The target was a bacterial nucleotidyltransferase. The site, approached by a nanobody (VHH), centred on the end of a helix and the loop following it, together with the nearby N-terminal helix. All structures and outcomes were computed, and none was measured in an assay.

Target sequence: MENRLKYKIHQYADAVQNFEESLSIDFNKYPEVVIDSLKSGRVQKFKFCVELLWKTIKIYLWEINGIDSKSPKIVVKDFFNLDNCSVQEYEKLIEMLNDRNKLSHIYSKEQFEEIYNRVVQTLPVFLKVKKVLL

Starting nanobody: QVQLVESGGGLVQAGGSLRLSCAASGFTFSKYAMRWYRQAPGKEREWVAAISAPRNITYYADSVKGRFTISRDNAKNTVYLQMNSLKPEDTAVYYCNVYLADRGIGIVSYWGQGTQVTVSA

Structure prediction before any mutation:
């Protein structure tokens, strides 16, 4: 149990660092077809971070507080209700869960770009959660 | 200094009852789940019951459901295990446990020294 949570926290932290590094790439140096691939890469890293975020918080809440949260949104709600984040951070986390789910149903560039623009602004919340877990 | 001290164990006949206590100190008791484990001779330690920090939500291993009740008193920093309808297979050393988030170290478990429960046929 103790080692399981520590391992998950490290997996989460590594995923967040990979996402963070992808955000440092200067798109102005590349042609459009390369930029499209880089955006897809950032989105894939975002999805991985979201998956690890709620799964790690689930284990954390069980180990520390004895709360067995059954679904991703309940996990985030219980995390907020236990004073681990602000209401603004909670609302952003819910939006991120929704955006992860929407990415499975994208059929147009316009839909992708709308979600993508939110994705590139999520790093601060991932870092805040990392700080709470460590 | 985190300390967990179990008490209330003893010898009891099958069908009898015991109430275990675990006095906790050295951390903010009301913020953390508390757990009971047991270890029978020649067996691995197994989880018995848990109680959540907020809402006092209780959880039990299948082998003790309906017979054991975990509770806590945050004013006394104490967790309890009421054991009813005891069976010889409940014979074990009973331990209380807490997992703390300890700054600079991470998540650490702490254990008491245990209290012996013996259930005679």
């Amino acid at each position: 149990m103790e080692n399981r949570l520590k391992y998950k926290i490290h997996q989460y932290a590594d995923a967040v660092q990979n996402f963070e590094e992808s955000l440092s790439i200067d798109f102005n140096k590349y042609p459009e077809v390369v930029i499209d691939s880089l955006k897809s890469g950032r989105v894939q890293k975002f999805k991985f971070c979201v998956e690890l975020l709620w799964k790690t918080i689930k284990i954390y809440l069980w180990e520390i507080n004895g709360i067995d949260s059954k679904s991703p949104k309940i996990v985030v709600k219980d995390f907020f209700n236990l004073d681990n984040c602000s209401v603004q951070e909670y609302e952003k986390l819910i939006e991120m869960l929704n955006d992860r789910n929407k990415l499975s149903h994208i059929y147009s560039k316009e839909q992708f770009e709308e979600i993508y623009n939110r994705v590139v602004q999520t790093l601060p919340v991932f870092l805040k959660v990392k700080k709470v877990l460590l | 200094q985190v300390q967990l001290v179990e008490s209330g164990g003893g010898l009891v006949q099958a069908g009898g009852s015991l109430r275990l206590s675990c006095a906790a100190s050295g951390f903010t008791f009301s913020k953390y789940a508390m757990r009971w484990y047991r270890q029978a001779p020649g067996k691995e330690r197994e989880w018995v019951a848990a109680i959540s920090a907020p809402r006092n939500i209780t959880y039990y291993a299948d082998s003790v459901k309906g017979r054991f009740t975990i509770s806590r008193d945050n004013a006394k920093n104490t967790v309890y295990l009421q054991m009813n309808s005891l069976k010889p297979e409940d014979t074990a050393v009973y331990y209380c446990n807490v997992y703390l988030a300890d700054r600079g170290i991470g998540i650490v478990s702490y254990w008491g020294q245990g209290t012996q429960v013996t259930v005679s046929a």

Numbering is sequential along each chain rather than by an antibody scheme. Residues belong to the nanobody unless marked as the target's.

## Round 1: Y99R/I107Y

Substituting Y99R/I107Y in CDR3 made the modelled interaction much weaker. Y99 had rested against target M1, E2 and E63, and I107 against target L5 and I64. Although arginine might seem suited to the glutamates, the variant could not be placed reliably, leaving the cause unresolved.

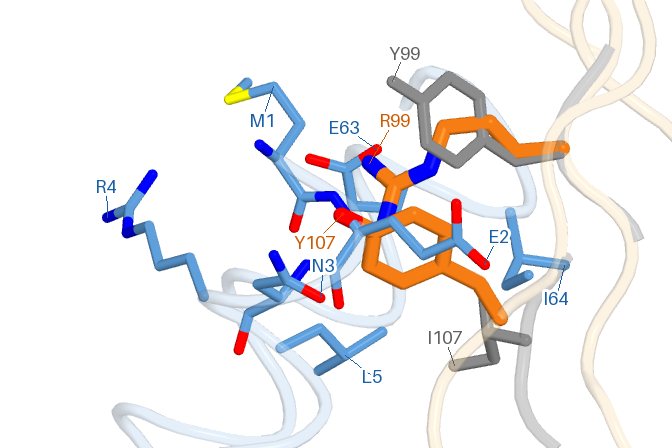
Y99R/I107Y laid onto the earlier pose near target M1, E2, L5, E63 and I64, with old side chains gray, new ones orange and target residues blue. In every panel, a dashed line is a polar contact in that particular model; the text counts only contacts that most of the models share.

## Round 2: R55H/Y59S

The CDR2 pair R55H/Y59S greatly weakened the modelled interaction. R55 had only grazed target I67 and D78, whereas Y59 had lain against target W62 and hydrogen-bonded to the backbone of target G66. No dependable pose emerged, but serine was probably too short to do either of the tyrosine's jobs.

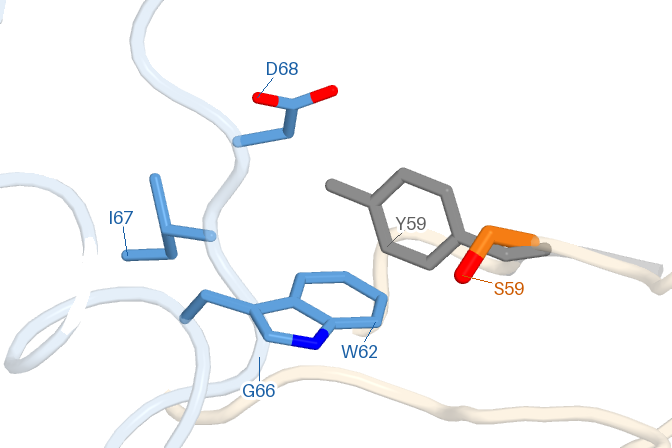
Y59S beside target W62, G66, I67 and D68.

## Round 3: K31R/Y59L

With K31R/Y59L, the modelled interaction became far weaker and the pose uncertain. K31 in CDR1 had bonded to target N65 through its backbone, which arginine could also do. Suspicion therefore fell on leucine, which lacks tyrosine's ring and hydroxyl.

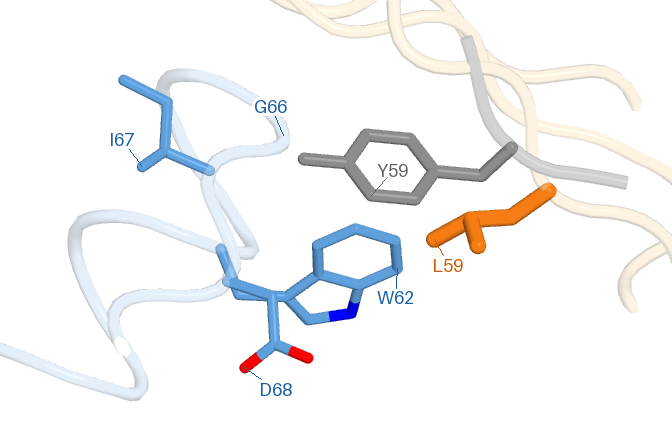
Y59L near target W62, G66, I67 and D68.

## Round 4: Y99P

Y99P alone left the modelled interaction much weaker, with no trustworthy placement. Proline removed the ring that had met target M1, E2 and E63, and may also have distorted the CDR3 backbone. The starting sequence remained the best design so far.

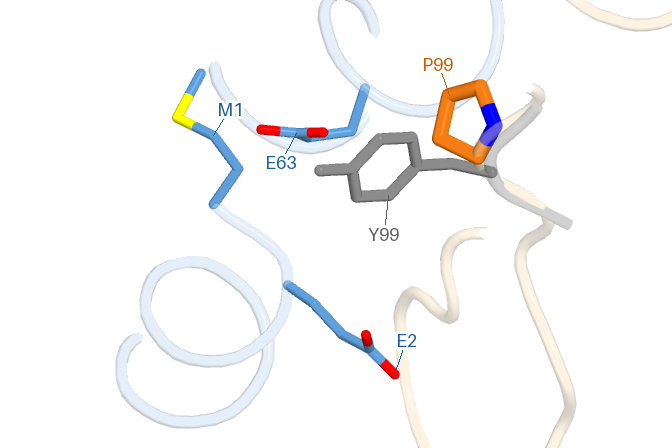
Y99P laid onto the earlier pose beside target M1, E2 and E63.

## Round 5: A101H

A101H in CDR3 strengthened the modelled interaction and was carried forward. Alanine had scarcely reached target I64. Histidine lay against target Y60 and L133, hydrogen-bonding to that tyrosine and to the backbone of target L134. Its polar ring apparently suited a surface offering both packing and hydrogen-bond partners.

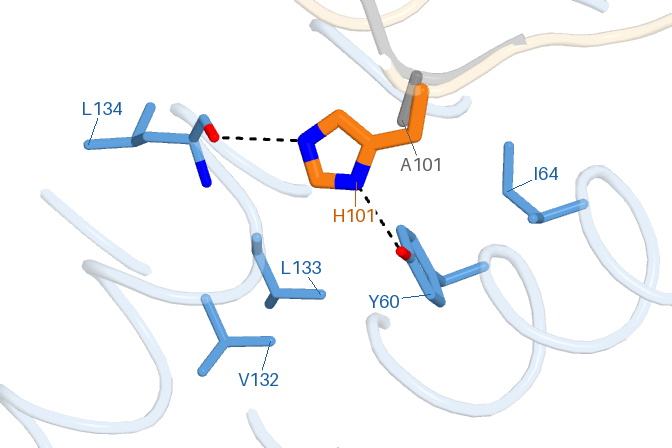
A101H among target Y60, I64, V132, L133 and L134.

## Round 6: R103Q

The modelled interaction was essentially unchanged by R103Q, which was not kept. This CDR3 arginine had made no consistent contact, and glutamine only brushed target K131, V132 and L134. H101 gained a hydrogen bond to the backbone of target V132, without evident benefit.

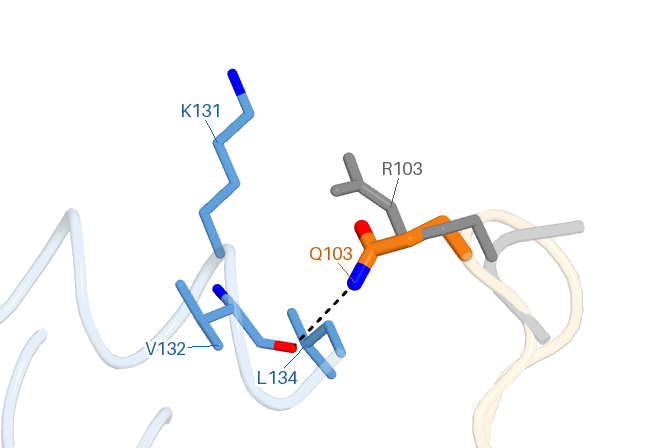
R103Q near target K131, V132 and L134.

## Round 7: S52E

S52E in CDR2 produced a much weaker modelled interaction. Serine had sat against target G66, and glutamate also reached target I67. However, hydrogen bonds from the K31 backbone to target N65 and from Y59 to target G66 were lost, suggesting that the larger, charged side chain disturbed a close fit.

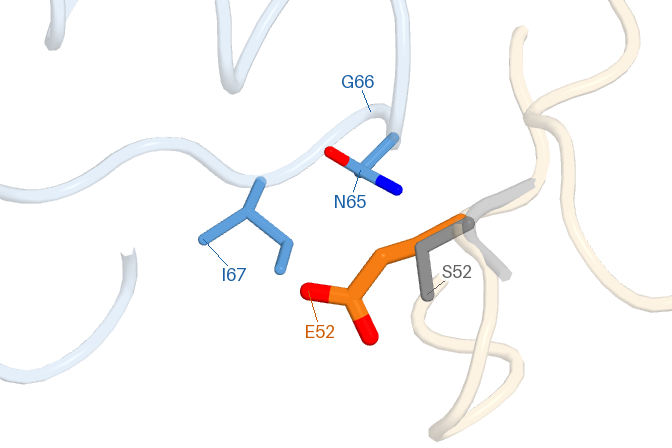
S52E beside target N65, G66 and I67.

## Round 8: Y99D/L100F

After Y99D/L100F in CDR3, the modelled interaction was weaker. Aspartate gave up the tyrosine's contacts and put a negative charge near target E63, a likely repulsion. F100, like the leucine before it, hardly touched target I64. H101 lost its hydrogen bonds, and gains elsewhere, including a salt bridge from R55 to target D78, did not compensate.

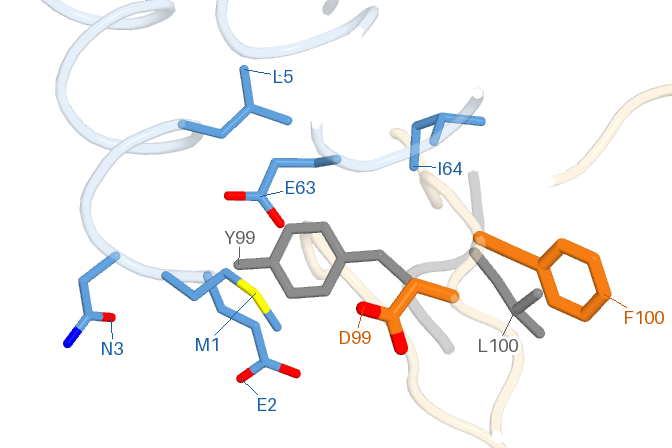
Y99D/L100F near target M1, E2, E63 and I64.

## Round 9: Y99L/S109T

Y99L/S109T in CDR3 made the modelled interaction much stronger, and both substitutions joined A101H in the best design so far. Leucine gave up the tyrosine's contact with target M1 and its bond to the backbone of target E2, but stayed against target E2 and E63 and reached the hydrophobic target I64. Threonine preserved serine's hydrogen bond to target E2, adding packing and a bond from its own backbone. Either substitution, or both, could have improved the fit.

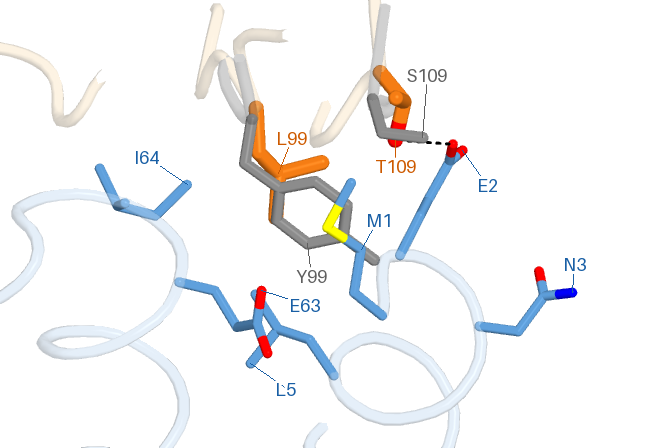
Y99L/S109T beside target M1, E2, E63 and I64.

## Round 10: Y32R/Y59R

The modelled interaction weakened sharply with Y32R/Y59R, in CDR1 and CDR2. The arginines still met target I64 and W62, respectively, but the hydrogen bond from position 59 to target G66 disappeared. That loss, or poorer packing without the rings, may have outweighed a new salt bridge between K31 and target D83.

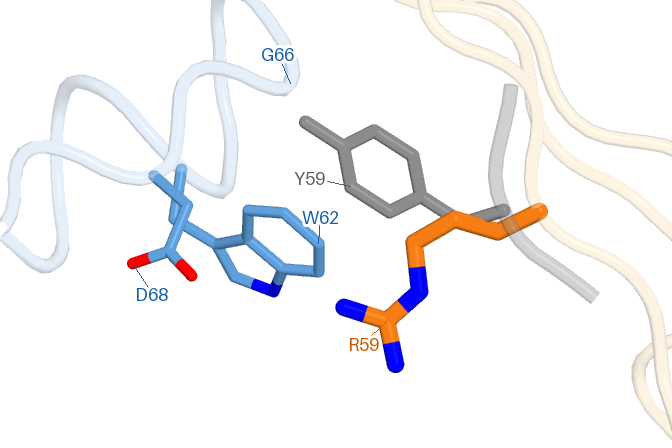
Y59R near target W62, G66 and D68.

## Round 11: S52Y/I107V

S52Y/I107V gave a far weaker modelled interaction and no reliable pose. I107 had contacted target L5 and Y60, with a backbone hydrogen bond to target K6. Valine may have loosened that packing, while tyrosine plausibly crowded the space that S52 had occupied beside target G66.

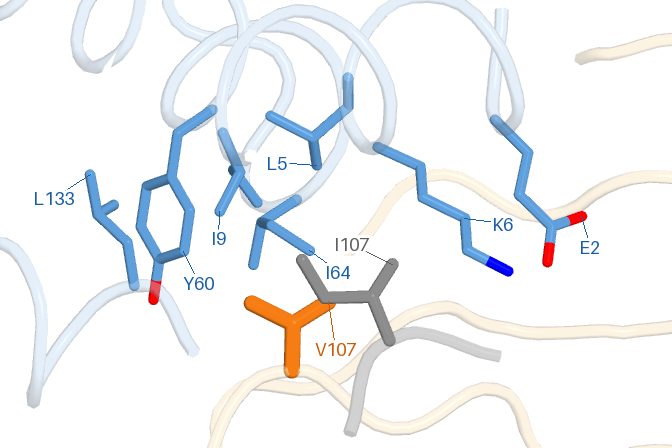
I107V among target L5, K6, I9, Y60 and I64.

## Round 12: N97Y/T109L

The CDR3 pair N97Y/T109L left the modelled interaction about the same and was not retained. Position 97 stayed peripheral, skimming target M1 and now also target E63. L109 lay against target E2 without threonine's hydrogen bonds, so those bonds were perhaps dispensable, unless Y97 offset their loss.

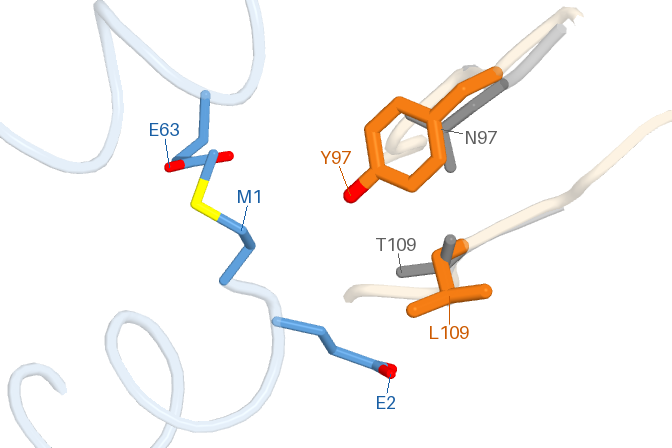
N97Y/T109L near target M1, E2 and E63.

## Round 13: A33E

A33E in CDR1 weakened the modelled interaction. Glutamate kept alanine's backbone-to-backbone bond with target I64 and its contact with target N65, and also reached target G66. However, R35 lost its hydrogen bond to the backbone of target W62, possibly because the new acidic side chain diverted it.

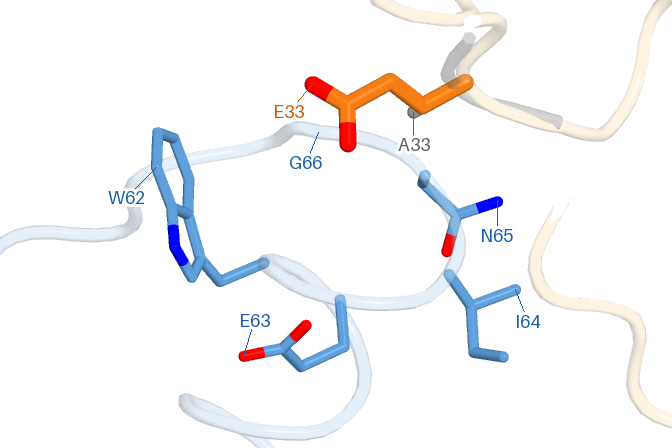
A33E beside target W62, E63, I64, N65 and G66.

## Round 14: H101L/T109E

Introducing H101L/T109E left the modelled interaction far weaker. Leucine touched target Y60 and L134 but could not make histidine's hydrogen bonds. Glutamate replaced threonine's bonds to target E2 with a like charge close by. Both substitutions plausibly contributed.

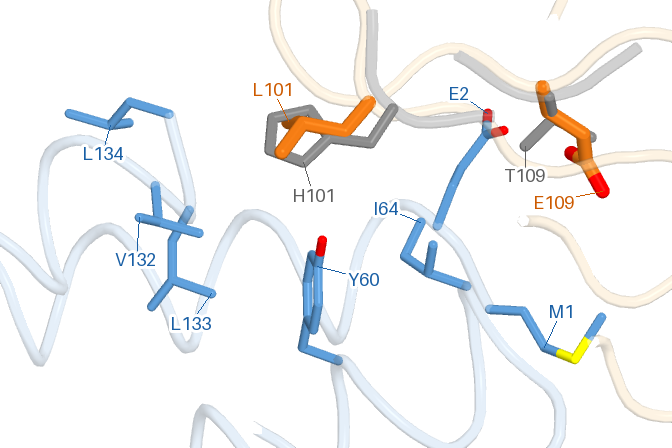
H101L/T109E among target E2, Y60, L133 and L134.

## Round 15: Y32I

With Y32I in CDR1, the modelled interaction became weaker. Tyrosine had rested against target I64, which isoleucine only grazed. Hydrophobicity alone seemed insufficient without the ring's reach and broad face.

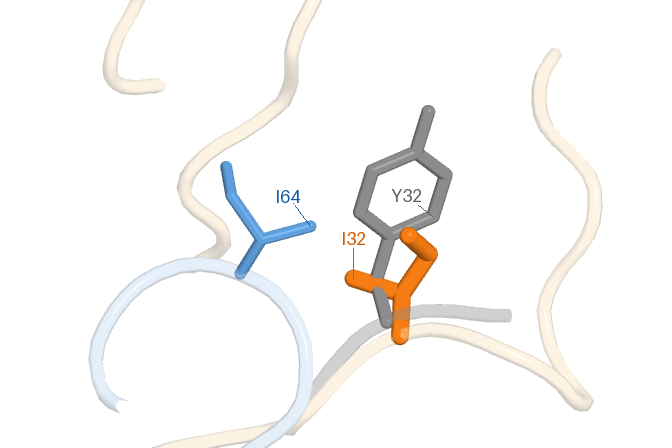
Y32I beside target I64.

## Round 16: H101F/V108T

H101F/V108T in CDR3 greatly weakened the modelled interaction, and the pose was unresolved. V108 had made only marginal contact with target E2. The likelier cause was therefore phenylalanine, whose ring cannot reproduce histidine's hydrogen bonds to target Y60 and L134.

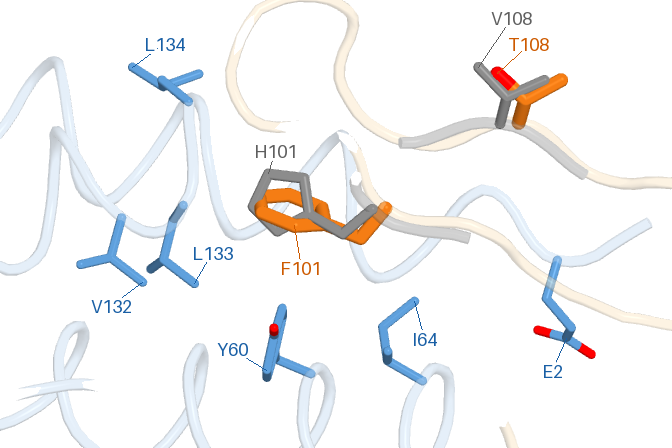
H101F/V108T near target E2, Y60, L133 and L134.

## Round 17: S52T

S52T in CDR2 made the modelled interaction much weaker. Threonine still contacted target G66, but P54 lost its packing against target L82, and Y59 its hydrogen bond to target G66. Even an added methyl group appeared enough to unsettle the loop.

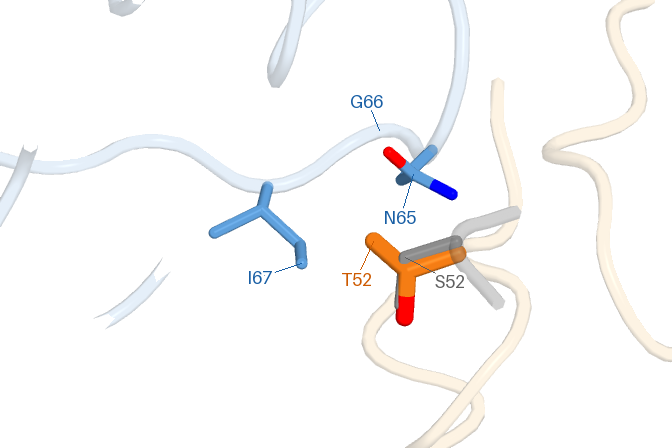
S52T beside target N65, G66 and I67.

## Final design

The best design overall carried Y99L/A101H/S109T. Its modelled interaction was much stronger than that of the starting nanobody, and its interface was predicted with confidence.

Final sequence: QVQLVESGGGLVQAGGSLRLSCAASGFTFSKYAMRWYRQAPGKEREWVAAISAPRNITYYADSVKGRFTISRDNAKNTVYLQMNSLKPEDTAVYYCNVLLHDRGIGIVTYWGQGTQVTVSA

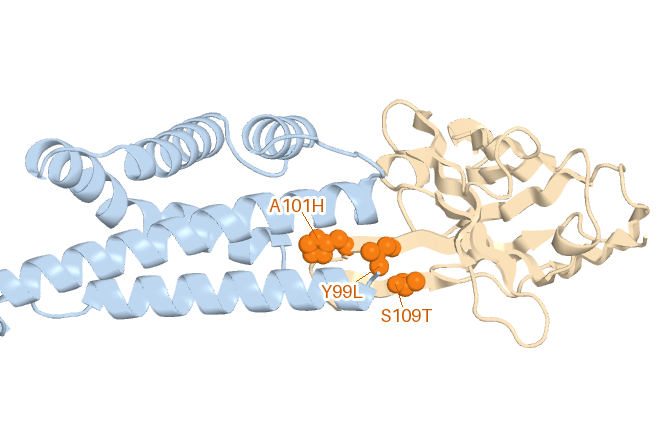
The final complex, with the target pale blue, the nanobody pale orange and the side chains of Y99L/A101H/S109T as orange spheres.

## What the predictions favored

The predictions favored a close fit of CDR1 and CDR2 around target W62 to I67, held by backbone hydrogen bonds from K31, A33 and A53 and side-chain bonds from R35 and Y59. Small residues suited positions 33 and 52, and tyrosine suited position 32. Position 59 also appeared to prefer tyrosine, although it was never substituted alone.

In CDR3, the clearest preference was for histidine at 101, combining packing and hydrogen bonding between target Y60 and the target's C-terminus. Leucine at 99 and threonine at 109 were favored as a pair, though leucine at 109 was tolerated alongside N97Y. I107 supplied hydrophobic contact with target L5 and Y60.

The predictions argued against enlarging S52 and against glutamate at 33 or proline at 99. With less certainty, because the evidence came from paired substitutions, they also disfavored nonpolar replacements for H101 and acidic residues at 99 or 109, beside target E63 and E2.